# A minibinder against an N-acetyltransferase domain

A tyrosine sits on a helix of the target, flanked by a phenylalanine and several acidic side chains. It marks the site that a 71-residue minibinder addresses on this N-acetyltransferase domain-containing protein from Eubacteriales. Nothing here was made or assayed: structures and binding effects alike are computed.

Target sequence: MPDINLKAVLLVRLSEAELPDLEAFDCGDAEMNSFLKDEAYSEQESGMNSTILLYYQGELAAFCSVCCDSIPLSKKEREEEKIEAAYKVPAIKIARLGRAFKYKDYGVGSFLIDYVKDIAFELSASKVGVRFLTLDAYSGKEQYYSDKGFIRNEAMNKRMDGTVSMRADVFD

Starting binder: GKQVGLDHDNLNVVFISARYLPDFATDEEREFMESASAEFARRHRLPPETLARVHAVIDAIFDRHDADEAQ

Predicted complex (target, then binder):
Amino acid sequence: MPDINLKAVLLVRLSEAELPDLEAFDCGDAEMNSFLKDEAYSEQESGMNSTILLYYQGELAAFCSVCCDSIPLSKKEREEEKIEAAYKVPAIKIARLGRAFKYKDYGVGSFLIDYVKDIAFELSASKVGVRFLTLDAYSGKEQYYSDKGFIRNEAMNKRMDGTVSMRADVFD
Amino acid sequence: GKQVGLDHDNLNVVFISARYLPDFATDEEREFMESASAEFARRHRLPPETLARVHAVIDAIFDRHDADEAQ
Repeated sequence: MPDINLKAVLLVRLSEAELPDLEAFDCGDAEMNSFLKDEAYSEQESGMNSTILLYYQGELAAFCSVCCDSIPLSKKEREEEKIEAAYKVPAIKIARLGRAFKYKDYGVGSFLIDYVKDIAFELSASKVGVRFLTLDAYSGKEQYYSDKGFIRNEAMNKRMDGTVSMRADVFD
Repeated sequence: GKQVGLDHDNLNVVFISARYLPDFATDEEREFMESASAEFARRHRLPPETLARVHAVIDAIFDRHDADEAQ
């Protein structure tokens, strides 16, 4: 059960209007902080991703950056998912998910994931084929995403950086 | 800064909020909100009467939640 005051949540897509707010964002990971401050807007303008910001009680509390991807599934996985025609399955990737250190216990990450899932479902229902959300979890975070309905992708090899590829069904 | 209070204009936030507070919705309200959510996903809009009911339902859910927290 998230410990979030839902009336305090505002979600916006990153625009020029939000750029001043990015400087103070601190999730405790310098590379993630630098991405948001220095790269997210320009990447979004060039079509590499779309960045969604979550404000909580007027303060920037979390963000995620999403993009198109595809995931290979094993024969067993395709049978379980009832996908017959394609080895690689269309997905929306959560490429980055950052929670402000101050708000780490408020459920803001879970809210963002739910929001992205609904956006992906909207795309699938009316615009473009999307079957899964996907992400690459560091091994210390696999249980966190498993608790949110993600499962491990077996066809994907474990990466050198220790991440595990995971998926969640957009239709669940 | 940014807006504080439920963003009634962001229907994704409205529908997620309703799903987060199931104990404060009737069965009929949950069913209606799920149906409205599916229609919105397909059409990217709702008829004015449906939208008004979506807003009334989410306000009622929050009113019940707020009343429960005041005890």

Each round alters the parent, the best design so far. Substitutions are always in the binder.

## 1. His44→Ser

His44→Ser is predicted to strengthen binding. In the parent, this loop histidine hydrogen-bonds to target Ser126 and rests against Lys127. Serine instead hydrogen-bonds to Lys127, suggesting that a small polar group suits this target loop. The variant becomes the parent, despite losing the salt bridge from binder Lys2 to target Glu18 and the backbone hydrogen bond from binder Leu6 to target Lys7.

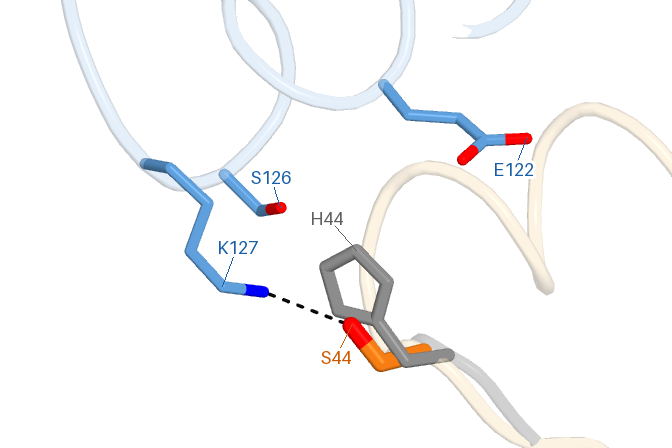
His44→Ser near target Glu122, Ser126 and Lys127, with the old side chain gray, the new one orange and target residues blue. In every panel, a dashed line is a polar contact in that particular model; the text goes by what most predictions agree on, which may be fewer bonds.

## 2. Gly5→Ile

With Gly5→Ile, predicted affinity decreases sharply. Either residue only grazes target Lys7, while binder Tyr20 loses contact with target Ile4 and some packing appears elsewhere. The binder's N-terminal loop may need the backbone freedom of glycine, which stays.

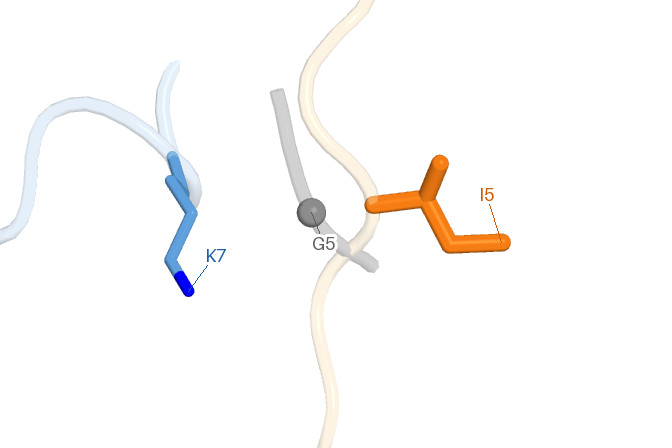
Gly5→Ile beside target Lys7.

## 3. Ala41→Gln

Ala41→Gln gives a poorer predicted binder and is dropped. Both residues lie against target Phe121 and Glu122, but glutamine loses the backbone hydrogen bond to Ser126. A small side chain probably lets the binder's second helix approach closely enough to make it.

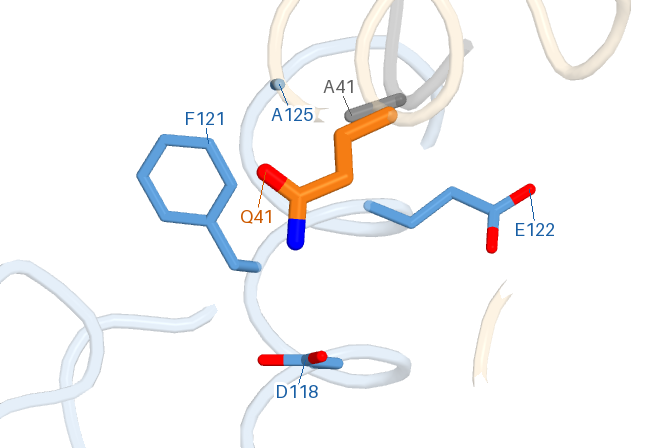
Ala41→Gln with target Asp118, Phe121, Glu122 and Ala125.

## 4. Leu6→Phe

Predicted affinity increases with Leu6→Phe. The binder's leucine merely brushes target Leu6 and Lys7, whereas phenylalanine packs against Lys7 and restores the backbone hydrogen bond to it. Binder Lys2 also regains its salt bridge with target Glu18. The ring, lying along the lysine's hydrocarbon stem, may steady the whole loop. Phe6 is carried forward.

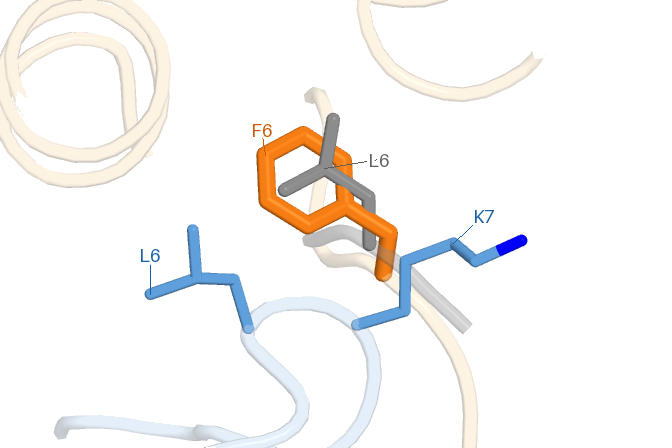
Leu6→Phe beside target Leu6 and Lys7.

## 5. Phe6→Ile

Phe6→Ile is predicted to weaken binding. Like leucine, isoleucine makes only glancing contact with target Leu6 and Lys7. The backbone bond at position 6 and the salt bridge of binder Lys2 disappear, although binder Gln3 gains hydrogen bonds to the target backbone. Hydrophobicity alone seems insufficient here, and the aromatic ring is retained.

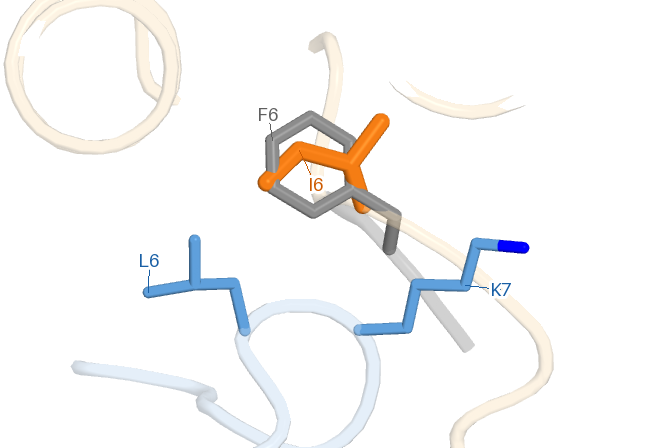
Phe6→Ile beside target Leu6 and Lys7.

## 6. Glu69→Lys

Glu69→Lys leaves predicted affinity essentially unchanged. The glutamate, in the binder's third helix, lies near the like charge of target Asp3; lysine finds no lasting partner. That repulsion apparently costs little, and the parent stands.

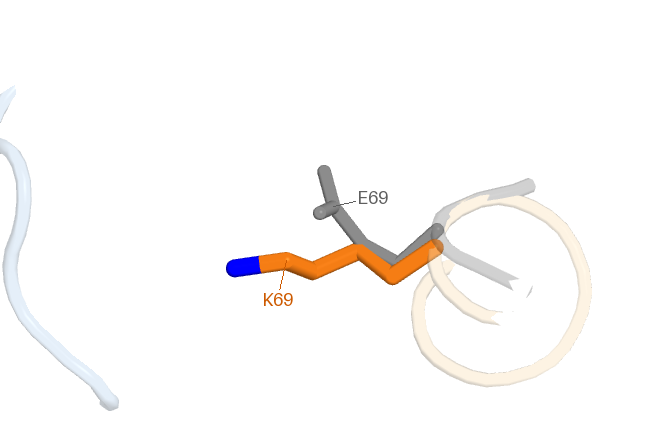
Glu69→Lys, with no target residue close enough to draw.

## 7. Tyr20→His

Tyr20→His yields a much poorer predicted binder and is discarded. From the binder's first helix, tyrosine nestles against target Leu6 and Phe111 and hydrogen-bonds to Asp114. The histidine variant cannot be placed reliably on the target. Its shorter, more polar side chain probably cannot both cover the hydrophobic patch and reach the carboxylate.

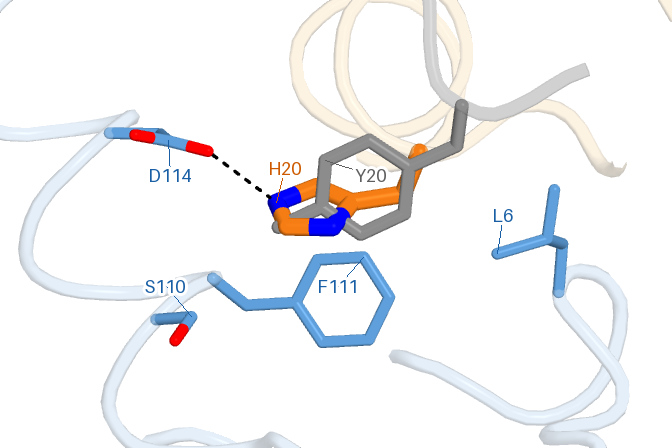
Tyr20→His among target Leu6, Ser110, Phe111 and Asp114.

## 8. Asn12→Phe, Glu49→Lys and Asp68→Tyr

Together, Asn12→Phe, Glu49→Lys and Asp68→Tyr are predicted to strengthen binding, and all enter the parent. Asparagine, in the first helix, touches target Tyr115 and hydrogen-bonds to Glu122. Phenylalanine gives up that bond but spreads across Tyr115, Asp118, Ile119 and Glu122. New hydrogen bonds join binder Asn10 to target Tyr115 and binder Ser44 to target Glu122.

Positions 49 and 68, in the third helix, have no persistent target contact before or after. The broader packing is a plausible source of the gain, but the credit cannot be divided among simultaneous substitutions.

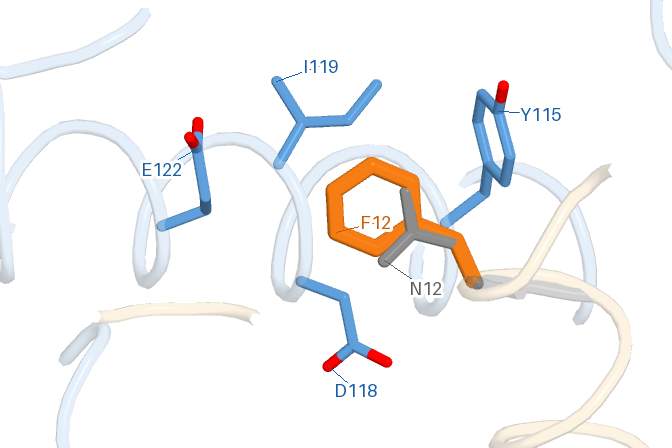
Asn12→Phe against target Tyr115, Asp118, Ile119 and Glu122.

## 9. Glu34→Arg

Predicted affinity decreases greatly with Glu34→Arg, so the glutamate remains. Neither residue holds a contact with the target from this position in the second helix. Binder Asn10 loses its hydrogen bond to target Tyr115, but the contacts do not explain so large an effect.

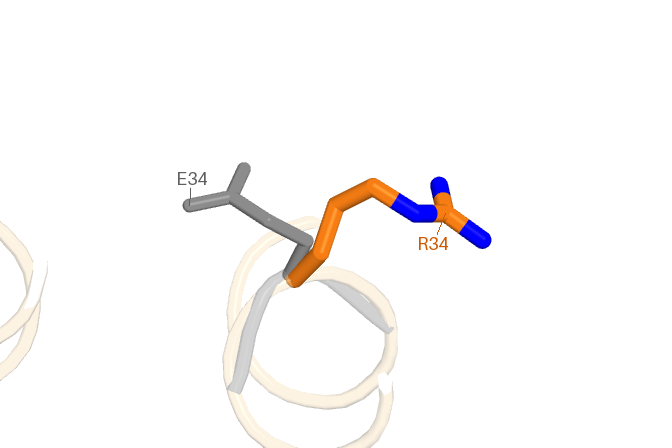
Glu34→Arg, with no target residue within drawing range.

## 10. Arg19→Tyr

Arg19→Tyr is predicted to weaken binding severely and is not kept. Arginine reaches from the first helix to form a salt bridge with target Asp118. With tyrosine, the binder's placement becomes uncertain. A neutral ring cannot supply the complementary charge, which probably accounts for part of the loss.

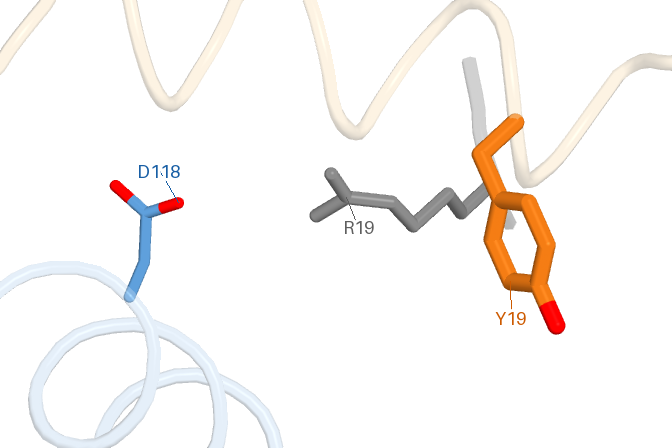
Arg19→Tyr beside target Asp118.

## 11. Phe12→Leu

Phe12→Leu makes a far poorer predicted binder. Leucine still meets target Tyr115, Asp118 and Ile119 but no longer reaches Glu122. The binder's N-terminal contacts also shift: His8 and Asp9 gain hydrogen bonds, while Phe6 loses its backbone bond to target Lys7. The larger, flat ring of Phe12 appears to fit the target helix better, and it is retained.

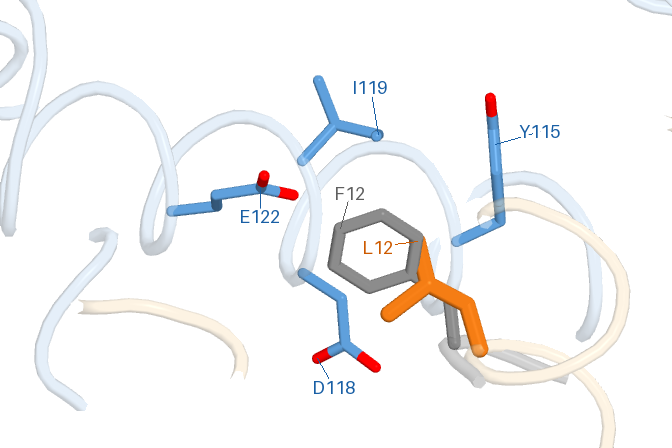
Phe12→Leu against target Tyr115, Asp118, Ile119 and Glu122.

## 12. Gly5→Asn

With Gly5→Asn, predicted affinity decreases steeply, and no dependable bound arrangement emerges. Glycine itself scarcely meets target Lys7. Since polar and hydrophobic replacements both fare badly, the loop probably needs glycine's flexibility or lack of bulk. The parent is unchanged.

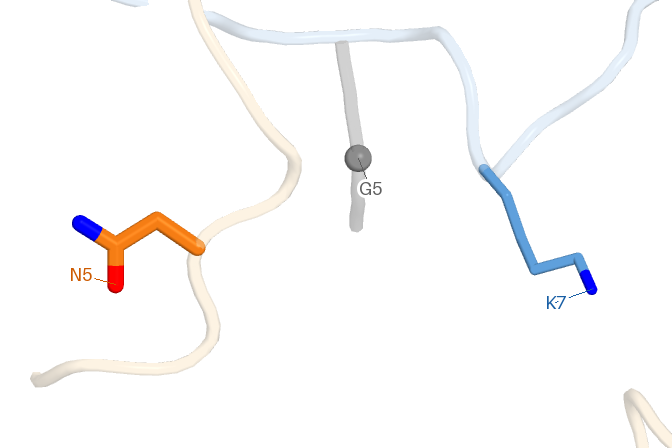
Gly5→Asn near target Lys7, with the variant laid onto the parent's pose.

## 13. Pro22→Ala

Pro22→Ala produces a better predicted binder, which becomes the parent. Neither residue engages the target from this loop after the first helix, and binder Val4 loses its contact with target Gln57. The contacts leave the gain unexplained, though removing proline's constraint might relax the backbone near binder Tyr20.

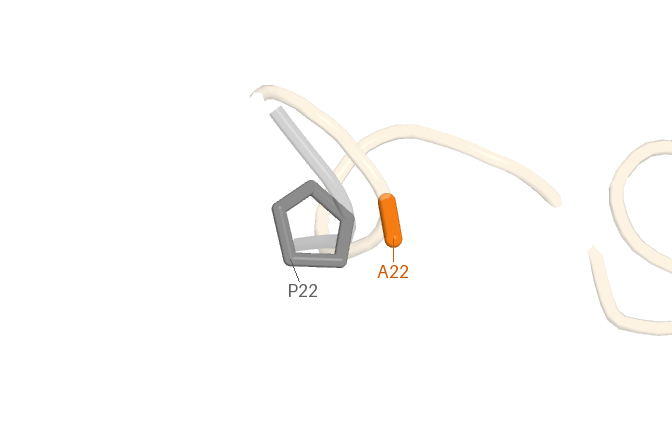
Pro22→Ala, with no target residue near enough to show.

## 14. Asp7→Asn

Asp7→Asn is predicted to weaken binding and is set aside. The loop aspartate rests on Leu10 in a target strand, whereas asparagine hardly reaches it. The side chains are similar in size, so the charge may help position the binder's loop.

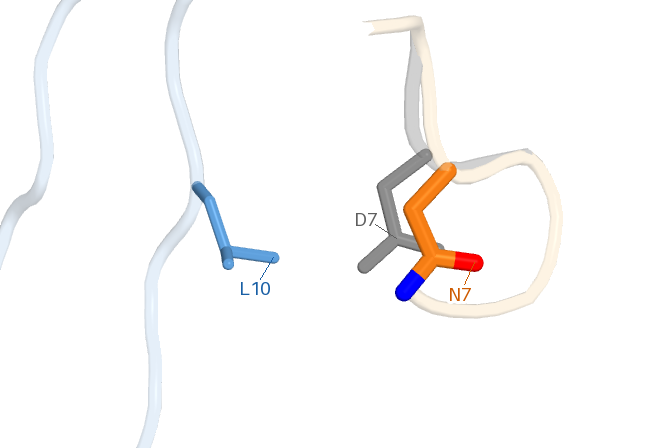
Asp7→Asn beside target Leu10.

## 15. Arg19→Ile

Predicted affinity decreases with Arg19→Ile, and arginine stays. Isoleucine forfeits the salt bridge to target Asp118 and establishes nothing in its place. The penalty is milder than with tyrosine, but both results suggest that this position needs a positive charge.

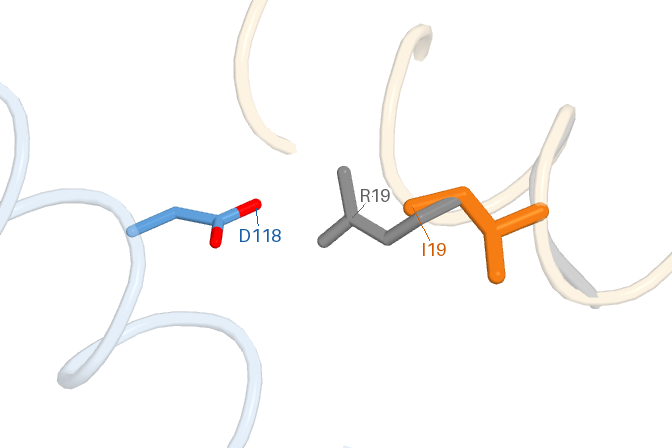
Arg19→Ile beside target Asp118.

## What the target wants

The best design is the parent from round 13, carrying Leu6→Phe, Asn12→Phe, Pro22→Ala, His44→Ser, Glu49→Lys and Asp68→Tyr. It is a far better predicted binder than the starting design, and its interface is modelled with confidence.

Final binder: GKQVGFDHDNLFVVFISARYLADFATDEEREFMESASAEFARRSRLPPKTLARVHAVIDAIFDRHDAYEAQ

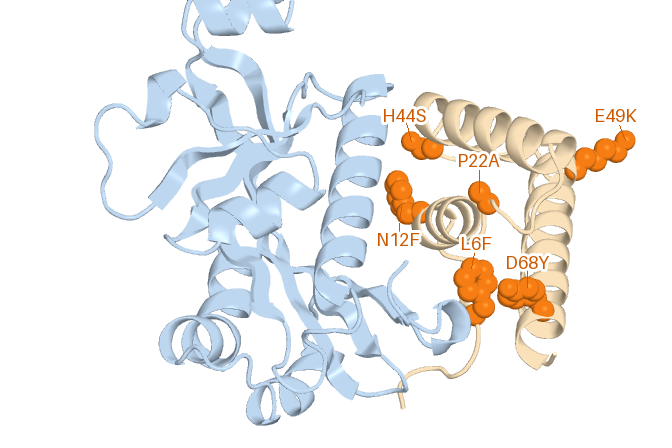
The final complex, with the target pale blue, the binder pale orange and side chains that differ from the start as orange spheres.

The predictions favor a first helix that pairs aromatic packing with polar partners for the target's acids. Binder Phe12 covers target Tyr115 and Ile119, Tyr20 links target Leu6 and Phe111 with Asp114, and Arg19 pairs with target Asp118. Binder Val13 and Ile16, never varied, complete this hydrophobic face.

In the binder's N-terminal loop, they favor glycine at 5, an aromatic ring at 6 against target Lys7, and aspartate at 7 against target Leu10. Near target Ser126 and Lys127, small residues do best: binder Ala41 and Ser44. Away from the interface, Ala22 and Glu34 are preferred for reasons that remain unclear.

In the modelled binder, the changes to avoid are adding a side chain at 5, shrinking the aromatics at 6, 12 or 20, enlarging Ala41, neutralizing Asp7 or Arg19, and reversing the charge of Glu34.